# Mutating a minibinder against a DUF222 domain-containing protein

The target is a DUF222 domain-containing protein from *Curtobacterium*.

Target sequence: MTEEHAHHRPEDDAARLGLVVVGEAAALHSGDDASLDASEQNIRETVDDLVDEPLTDRQEEVVERLAAAGGTLTAGLSGALAATTDRSVDDVLGGAARSVVWQQRLSQEREDAGRQQPEHQDDDGRGEG

Starting binder: MSIFRILLRAIGIIFKNFAENGADVDEAVREFQEVVEELDPDEFDRERDAFEDFFDELRRRRR

Computed backbone of the complex, before any changes:
């Protein structure tokens, strides 16, 4: 039984892309041009690694522009949230990274437990359901 | 599933995390939607609407 083969799923790909977007935000906060260049190269390499079929020129442009825009907005939001909550940017970005990984796991569990719908609960979530 | 939908999901999760921690994500959501619209308005209208509904639902639950 080989677990590596079972982990090539869309939600695993979403986690990888999300972590790359968080990484772009971290590079932006560093203020280091070399770190930003490396991050943007990593975005390109990760996208290329995740697709099994070649993207058209248009698809590639769209993906890269969306990832960069997401990273820039994540940098702005993480800075604002850090200032508002008196936390470090690293702590805020770490939380976002955990959320990306955690959502992949919850999506898998919801499929397995679809008959019950045993969603994790926070203080307010139950009122909707 | 297309890589576009996967990427939008990832960004949505990040923004959701910030919103749950008290960030005002409205401007960031709007700016991101403008980028999506510029790239392919017809294909991304559904994703934009889903993105707005996602945050609407989040706001309703927080009330």
């Amino acid at each position: 039984m080989t677990e590596e083969h079972a982990h090539h799923r869309p939600e695993d790909d979403a986690a990888r892309l999300g972590l790359v977007v968080v990484g772009e935000a971290a590079a932006l906060h560093s203020g280091d041009d070399a770190s930003l260049d490396a991050s943007e190269q990593n975005i390109r390499e990760t996208v290329d690694d995740l697709v099994d079929e070649p993207l058209t020129d248009r698809q590639e442009e769209v993906v890269e522009r969306l990832a960069a825009a997401g990273g820039t907005l994540t940098a702005g939001l993480s800075g604002a949230l850090a200032a508002t909550t008196d936390r470090s940017v690293d702590d805020v970005l770490g939380g976002a990274a955990r959320s990306v990984v955690w959502q992949q796991r919850l999506s898998q569990e919801r499929e397995d437990a679809g008959r019950q719908q045993p969603e994790h609960q926070d203080d307010d979530g139950r009122g909707e359901g | 599933m297309s890589i576009f939908r996967i990427l939008l999901r990832a960004i949505g999760i990040i923004f959701k995390n910030f919103a749950e921690n008290g960030a005002d994500v409205d401007e960031a959501v709007r700016e991101f939607q403008e980028v999506v619209e510029e790239l392919d308005p017809d294909e991304f209208d559904r994703e934009r609407d889903a993105f707005e509904d996602f945050f609407d639902e989040l706001r309703r639950r927080r009330r």

All structures and binding outcomes here are computed predictions, not measurements.

## Trial 1: p.Ile6Ala/p.Leu39Asp/p.Asp40Thr

This variant's affinity is estimated to be close to that of the template, the best design so far, which remains the starting binder. In helix 1, Ala6 keeps target Asp13 and Ala14 but no longer reaches Leu17. In helix 2, Asp39 trades hydrophobic contact with target Val62 and Leu66 for a possibly compensating salt bridge to Arg65. Loop residue Thr40 makes no lasting contact.

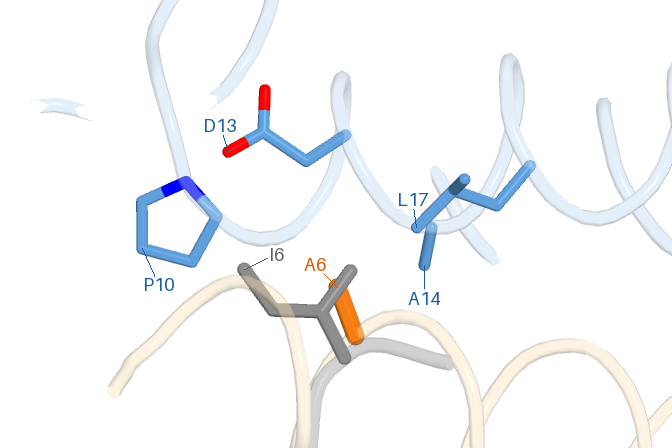
p.Ile6Ala near target Asp13, Ala14 and Leu17, with the old side chain gray, the new one orange and target residues blue. Here and below, any dashes link polar atoms that lie close in one sampled model; a bond that most other predictions lack is treated as absent in the text.

## Trial 2: p.Ile3Val/p.Phe15Leu/p.Arg60Leu

With these mutations, binding is predicted to stay flat, and the template stands. Both helix 1 side chains shrink but stay hydrophobic. Val3 leaves target Leu17 and Leu50, keeps Val51 and gains Leu55, while Leu15 retains Leu73 but loses Leu77. Binder position 60, in helix 3, lies outside the interface.

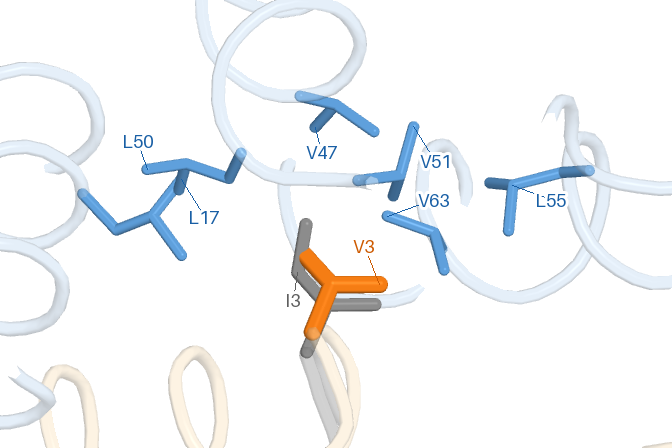
p.Ile3Val with target Leu17, Leu50, Val51 and Leu55.

## Trial 3: p.Ala28Val/p.Glu38Asp

This pair leaves the modelled complex about as stable as before and is not kept. Both helix 2 positions preserve their chemistry: Val28 rests against target Leu73 and Leu77 as alanine does, and the shorter Asp38 still pairs with target Arg65.

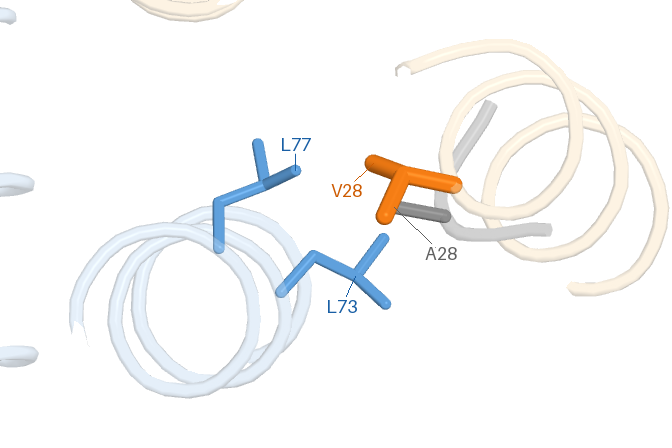
p.Ala28Val beside target Leu73 and Leu77.

## Trial 4: p.Leu7Tyr/p.Phe32Asn

Computed against the template, this pair is strongly negative for binding and is discarded. The variant cannot be placed reliably, so only the old contacts offer clues. Binder Leu7 nestles among target Val63, Leu66 and Ala67, and binder Phe32 covers Leu66, Ala69, Gly70 and Leu73. Tyrosine may crowd this nonpolar surface, or the small, polar asparagine may leave it poorly covered.

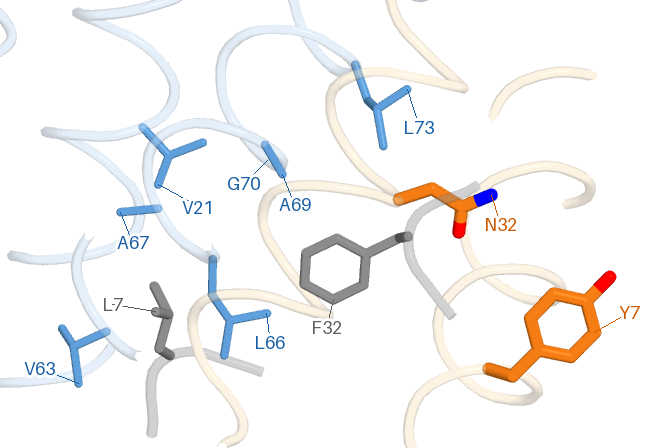
p.Leu7Tyr/p.Phe32Asn laid onto the template's pose, near target Val63, Leu66, Ala67 and Leu73.

## Trial 5: p.Asn17Leu/p.Leu39Phe

The variant's affinity is estimated to be far below the template's, and it is dropped. Its position on the target is again uncertain. Leucine cannot reproduce the hydrogen bond from binder Asn17 to target Ser99, and phenylalanine may be too bulky where binder Leu39 meets target Val62, Arg65 and Leu66. Neither mutation can be singled out.

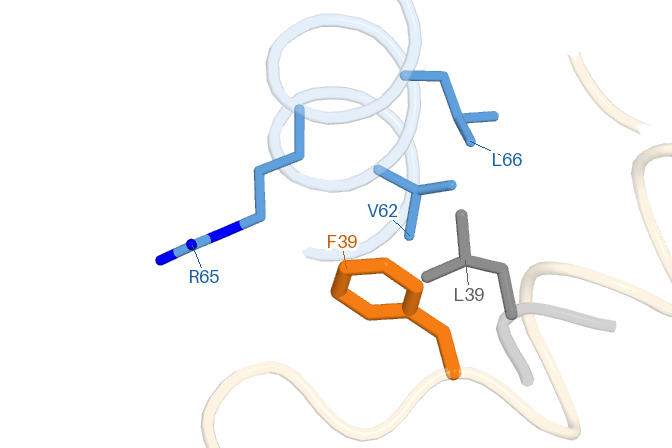
p.Leu39Phe with target Val62, Arg65 and Leu66.

## Trial 6: p.Ile13Thr/p.Leu39Val

If these mutations are applied, predicted binding holds level, so the template is unchanged. Thr13, in helix 1, gives up target Ser99 but keeps Val100 and Gln103. Val39 loses target Arg65 but retains the nonpolar Val62 and Leu66. Smaller side chains seem adequate in this setting.

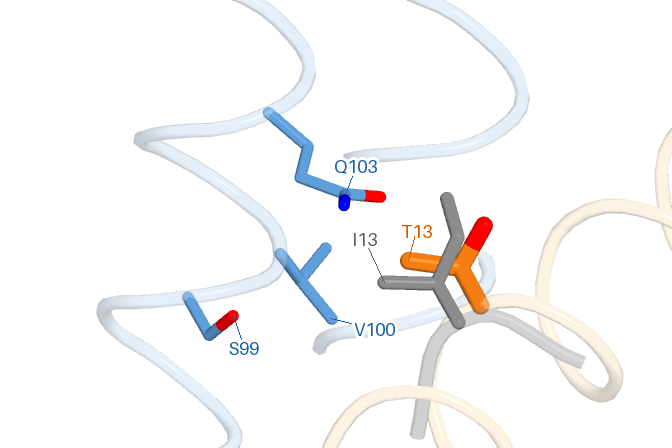
p.Ile13Thr near target Ser99, Val100 and Gln103.

## Trial 7: p.Ile3Leu/p.Phe15Leu

This pair destabilizes the predicted complex and is set aside. Leu3 keeps target Leu50 but exchanges Leu17 and Val51 for Val63, while Leu15 only grazes target Leu77. Because Leu15 is tolerated alongside Val3 in trial 2, the binder may prefer a β-branched residue at position 3, although the mutation is not isolated.

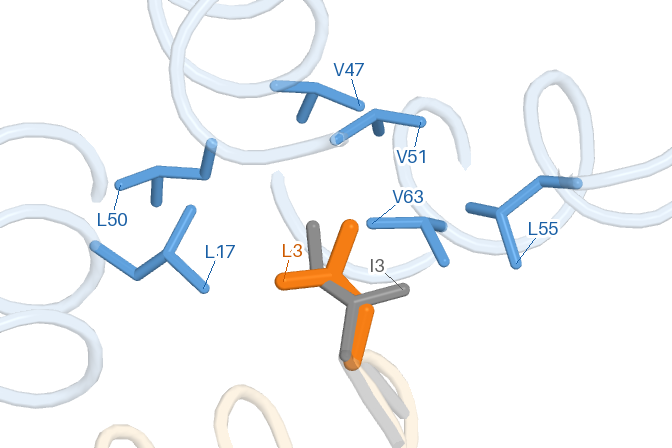
p.Ile3Leu among target Leu17, Leu50, Val51 and Val63.

## Trial 8: p.Met1Ser/p.Ile6Asn

The computed outcome is positive for binding, and this variant becomes the template. Binder residue 1 has no persistent target contact in either form. Asn6 releases target Leu17, keeps Asp13 and Ala14, and adds Pro10. A polar amide may suit the neighborhood of an aspartate, but no new hydrogen bond appears, and the contacts do not clearly explain the gain.

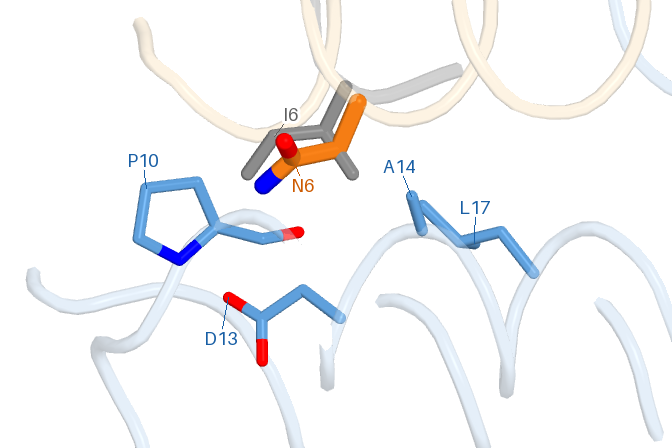
p.Ile6Asn with target Pro10, Asp13, Ala14 and Leu17.

## Trial 9: p.Val36Ile/p.Glu43Ala

Estimated affinity is close to the template's, and neither mutation is retained. Binder Val36, in helix 2, touches target Leu66, whereas the larger Ile36 only brushes it. In the loop, Ala43 removes a marginal contact with target Gln59. Both positions appear peripheral.

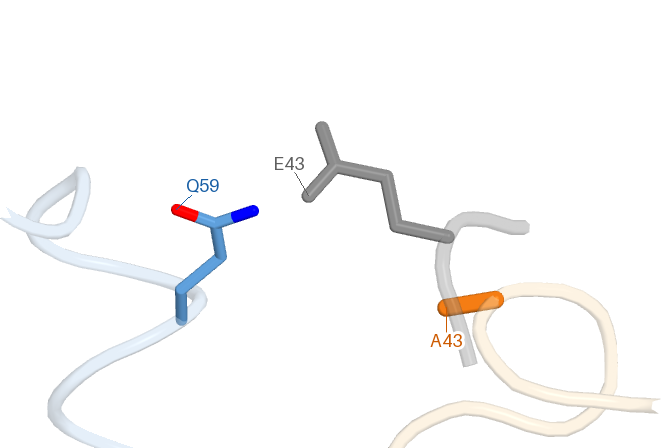
p.Glu43Ala near target Gln59.

## Trial 10: p.Ile13Tyr/p.Asn17Phe/p.Leu39Val

With these mutations, binding is predicted to rise, and all three enter the template. Tyr13 keeps target Val100 and Gln103, drops Ser99, and gains a hydrogen bond to Gln104 and a backbone hydrogen bond with Gln103. Phe17 gives up the hydrogen bond to target Ser99 but spreads over Gly95, Ala96 and Ser99, small residues that leave room for a ring. Val39 keeps leucine's partners, and binder Lys16 now meets target Gln103.

Since Val39 is part of a neutral variant in trial 6, the aromatics are the likelier contributors. Losing the Ser99 bond is evidently tolerable here, which shifts suspicion in trial 5 toward Phe39.

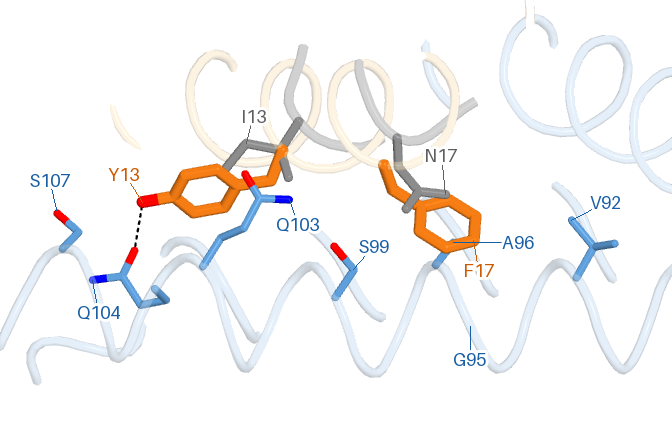
p.Ile13Tyr/p.Asn17Phe along target Gly95, Ala96, Ser99, Gln103 and Gln104.

## Trial 11: p.Ile14Lys/p.Glu31Ile

This pair greatly destabilizes the modelled complex and is rejected. Binder Ile14, in helix 1, fits against target Val21, Val22 and Thr74, but Lys14 keeps only Val22, and Tyr13 loses its backbone bond with target Gln103. Ile31 preserves the contact with target Leu73. Placing a charge in a largely nonpolar site is the probable cost.

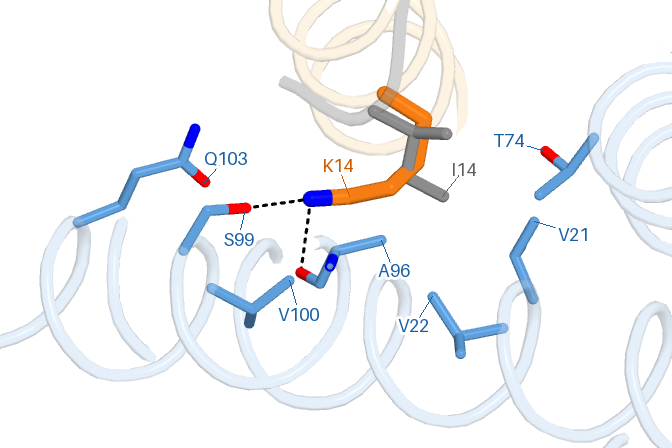
p.Ile14Lys near target Val21, Val22 and Thr74.

## Trial 12: p.Ser1Glu/p.Arg9Leu/p.Asp40Gln

Computed against the template, the outcome is negative for binding, so the template stays. Leu9, in helix 1, touches target Ala14 just as arginine does, while Glu1 and Gln40 have no stable partners. Binder Lys16 loses target Gln103, and binder Pro41 gains Val62. These small shifts leave the decline unexplained.

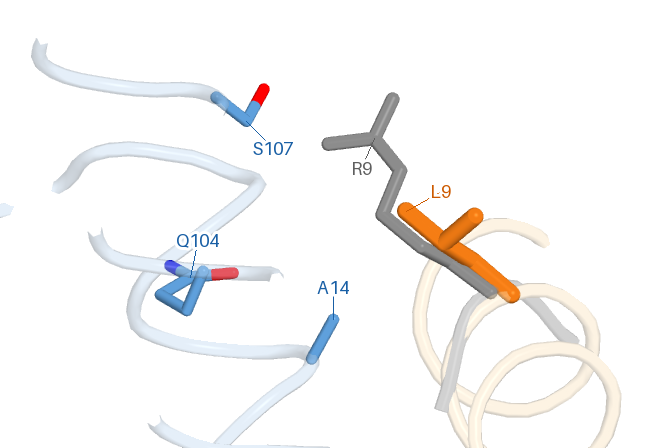
p.Arg9Leu with target Ala14, Gln104 and Ser107.

## Trial 13: p.Tyr13Lys/p.Ala28Met

Affinity is estimated to fall far below the template's, and the variant is discarded. Lys13 forms a salt bridge with target Glu11 and still touches Gln103, but loses Val100, Gln104 and tyrosine's hydrogen bonds. An exposed ion pair is probably a poor substitute for that fitted ring. Met28 keeps target Leu73 and Leu77, though its bulk could also contribute.

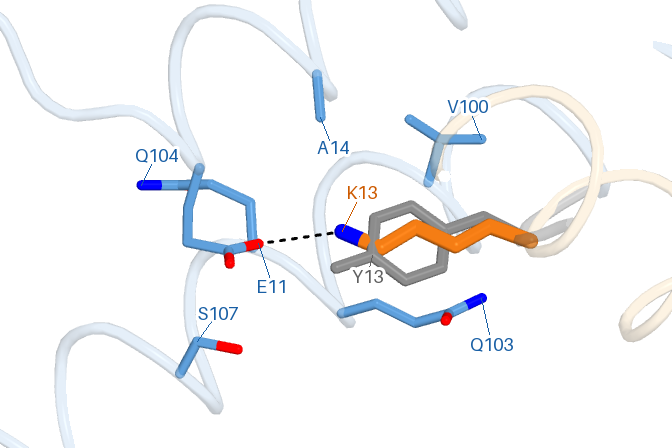
p.Tyr13Lys with target Glu11, Val100, Gln103 and Gln104.

## Trial 14: p.Ser1Ala/p.Tyr13Phe/p.Glu43Gly

If these mutations are applied, predicted binding goes down, and none is kept. Phe13 preserves the ring contacts and backbone bond but lacks the hydroxyl that bonds to target Gln104. That loss is a plausible cause, despite a new hydrogen bond from binder Arg9 to target Ser107. Ala1 and Gly43 do not engage the target, although glycine could loosen the binder's loop.

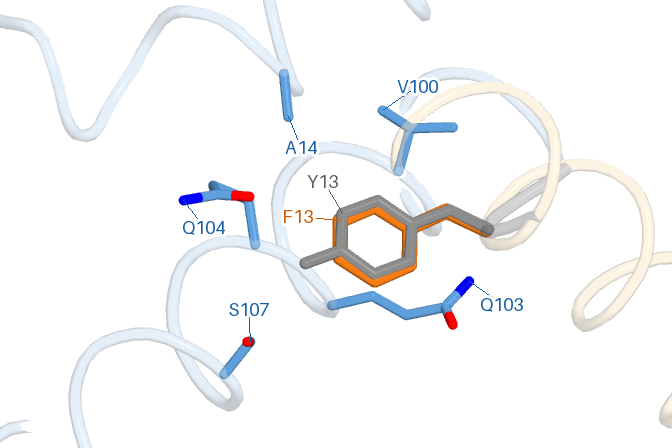
p.Tyr13Phe beside target Val100, Gln103 and Gln104.

## Trial 15: p.Ser1Pro/p.Phe4Ile/p.Tyr13Thr

These mutations destabilize the predicted complex and are not carried forward. Thr13 reaches only target Val100, leaving both glutamines. Threonine can stand in for isoleucine in trial 6, but apparently not for tyrosine's reach. Ile4, in helix 1, also loses target Gln59 while keeping Val62 and Val63, and Pro1 stays clear of the interface.

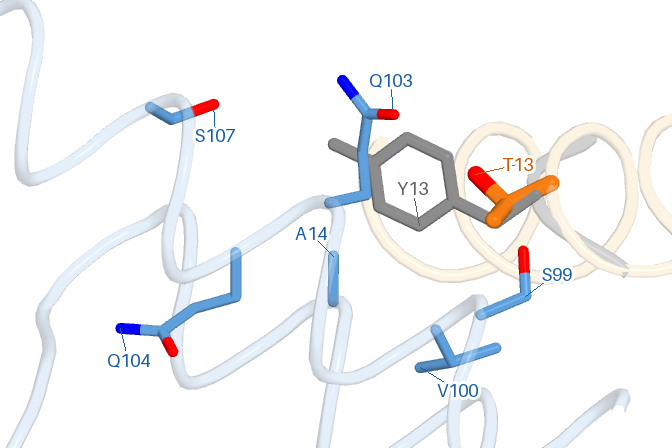
p.Tyr13Thr near target Val100, Gln103 and Gln104.

## Trial 16: p.Leu7Ala/p.Tyr13Phe/p.Ile14Met

The computed outcome is negative for binding, and the template is retained. Ala7 only skims target Leu17 and Leu66, vacating the hydrophobic site that leucine fills. Phe13 again lacks the bond to target Gln104. Met14 stays nonpolar, keeping target Val22 and Thr74 while exchanging Val21 for Gly18 and Val100. Any of these may contribute.

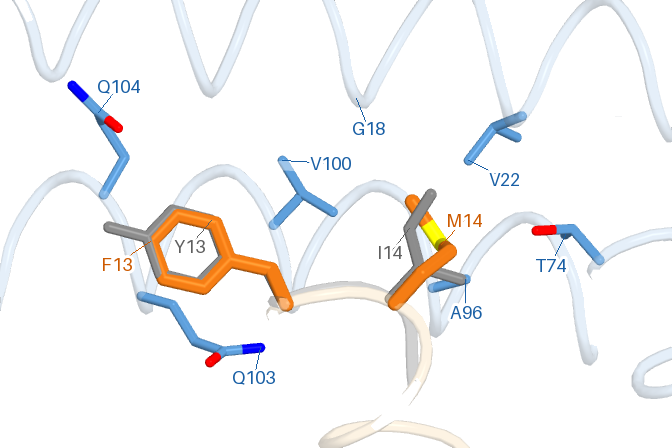
p.Ile14Met/p.Tyr13Phe with target Gly18, Val22, Thr74, Val100, Gln103 and Gln104.

## The best design

The trial 10 template, p.Met1Ser/p.Ile6Asn/p.Ile13Tyr/p.Asn17Phe/p.Leu39Val, is the best overall. It is predicted to bind far better than the starting binder, with a confidently modelled interface.

Final binder: SSIFRNLLRAIGYIFKFFAENGADVDEAVREFQEVVEEVDPDEFDRERDAFEDFFDELRRRRR

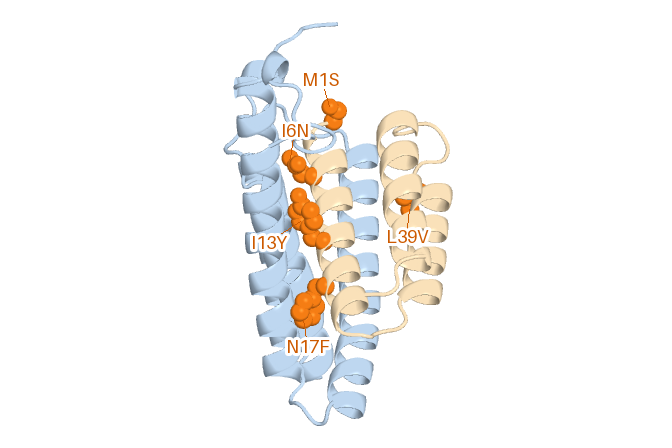
The final complex, with the target pale blue, the binder pale orange and side chains that differ from the start as orange spheres.

## What the target wants from a binder

The predictions favor a hydrophobic face built from binder Ile3, Phe4, Leu7, Ile14, Phe15 and Phe18 in helix 1, supported by Ala28, Phe32 and Val39 in helix 2. This face covers the target's leucine- and valine-rich helices, including Leu17, Val21, Val62, Leu66, Leu73 and Leu77.

Beside it, they favor tyrosine at binder position 13, whose ring and hydroxyl suit target Val100, Gln103 and Gln104, and phenylalanine at 17, over target Gly95 and Ala96. Binder position 6 accepts a polar amide, and either acidic residue at 38 pairs with target Arg65.

Because mutations come in groups, the cautions are inferences. The predictions argue against lysine at binder positions 13 and 14, removing the Tyr13 hydroxyl, leucine at 3, much larger or smaller residues at 7, a small polar residue at 32, and an aromatic ring at 39.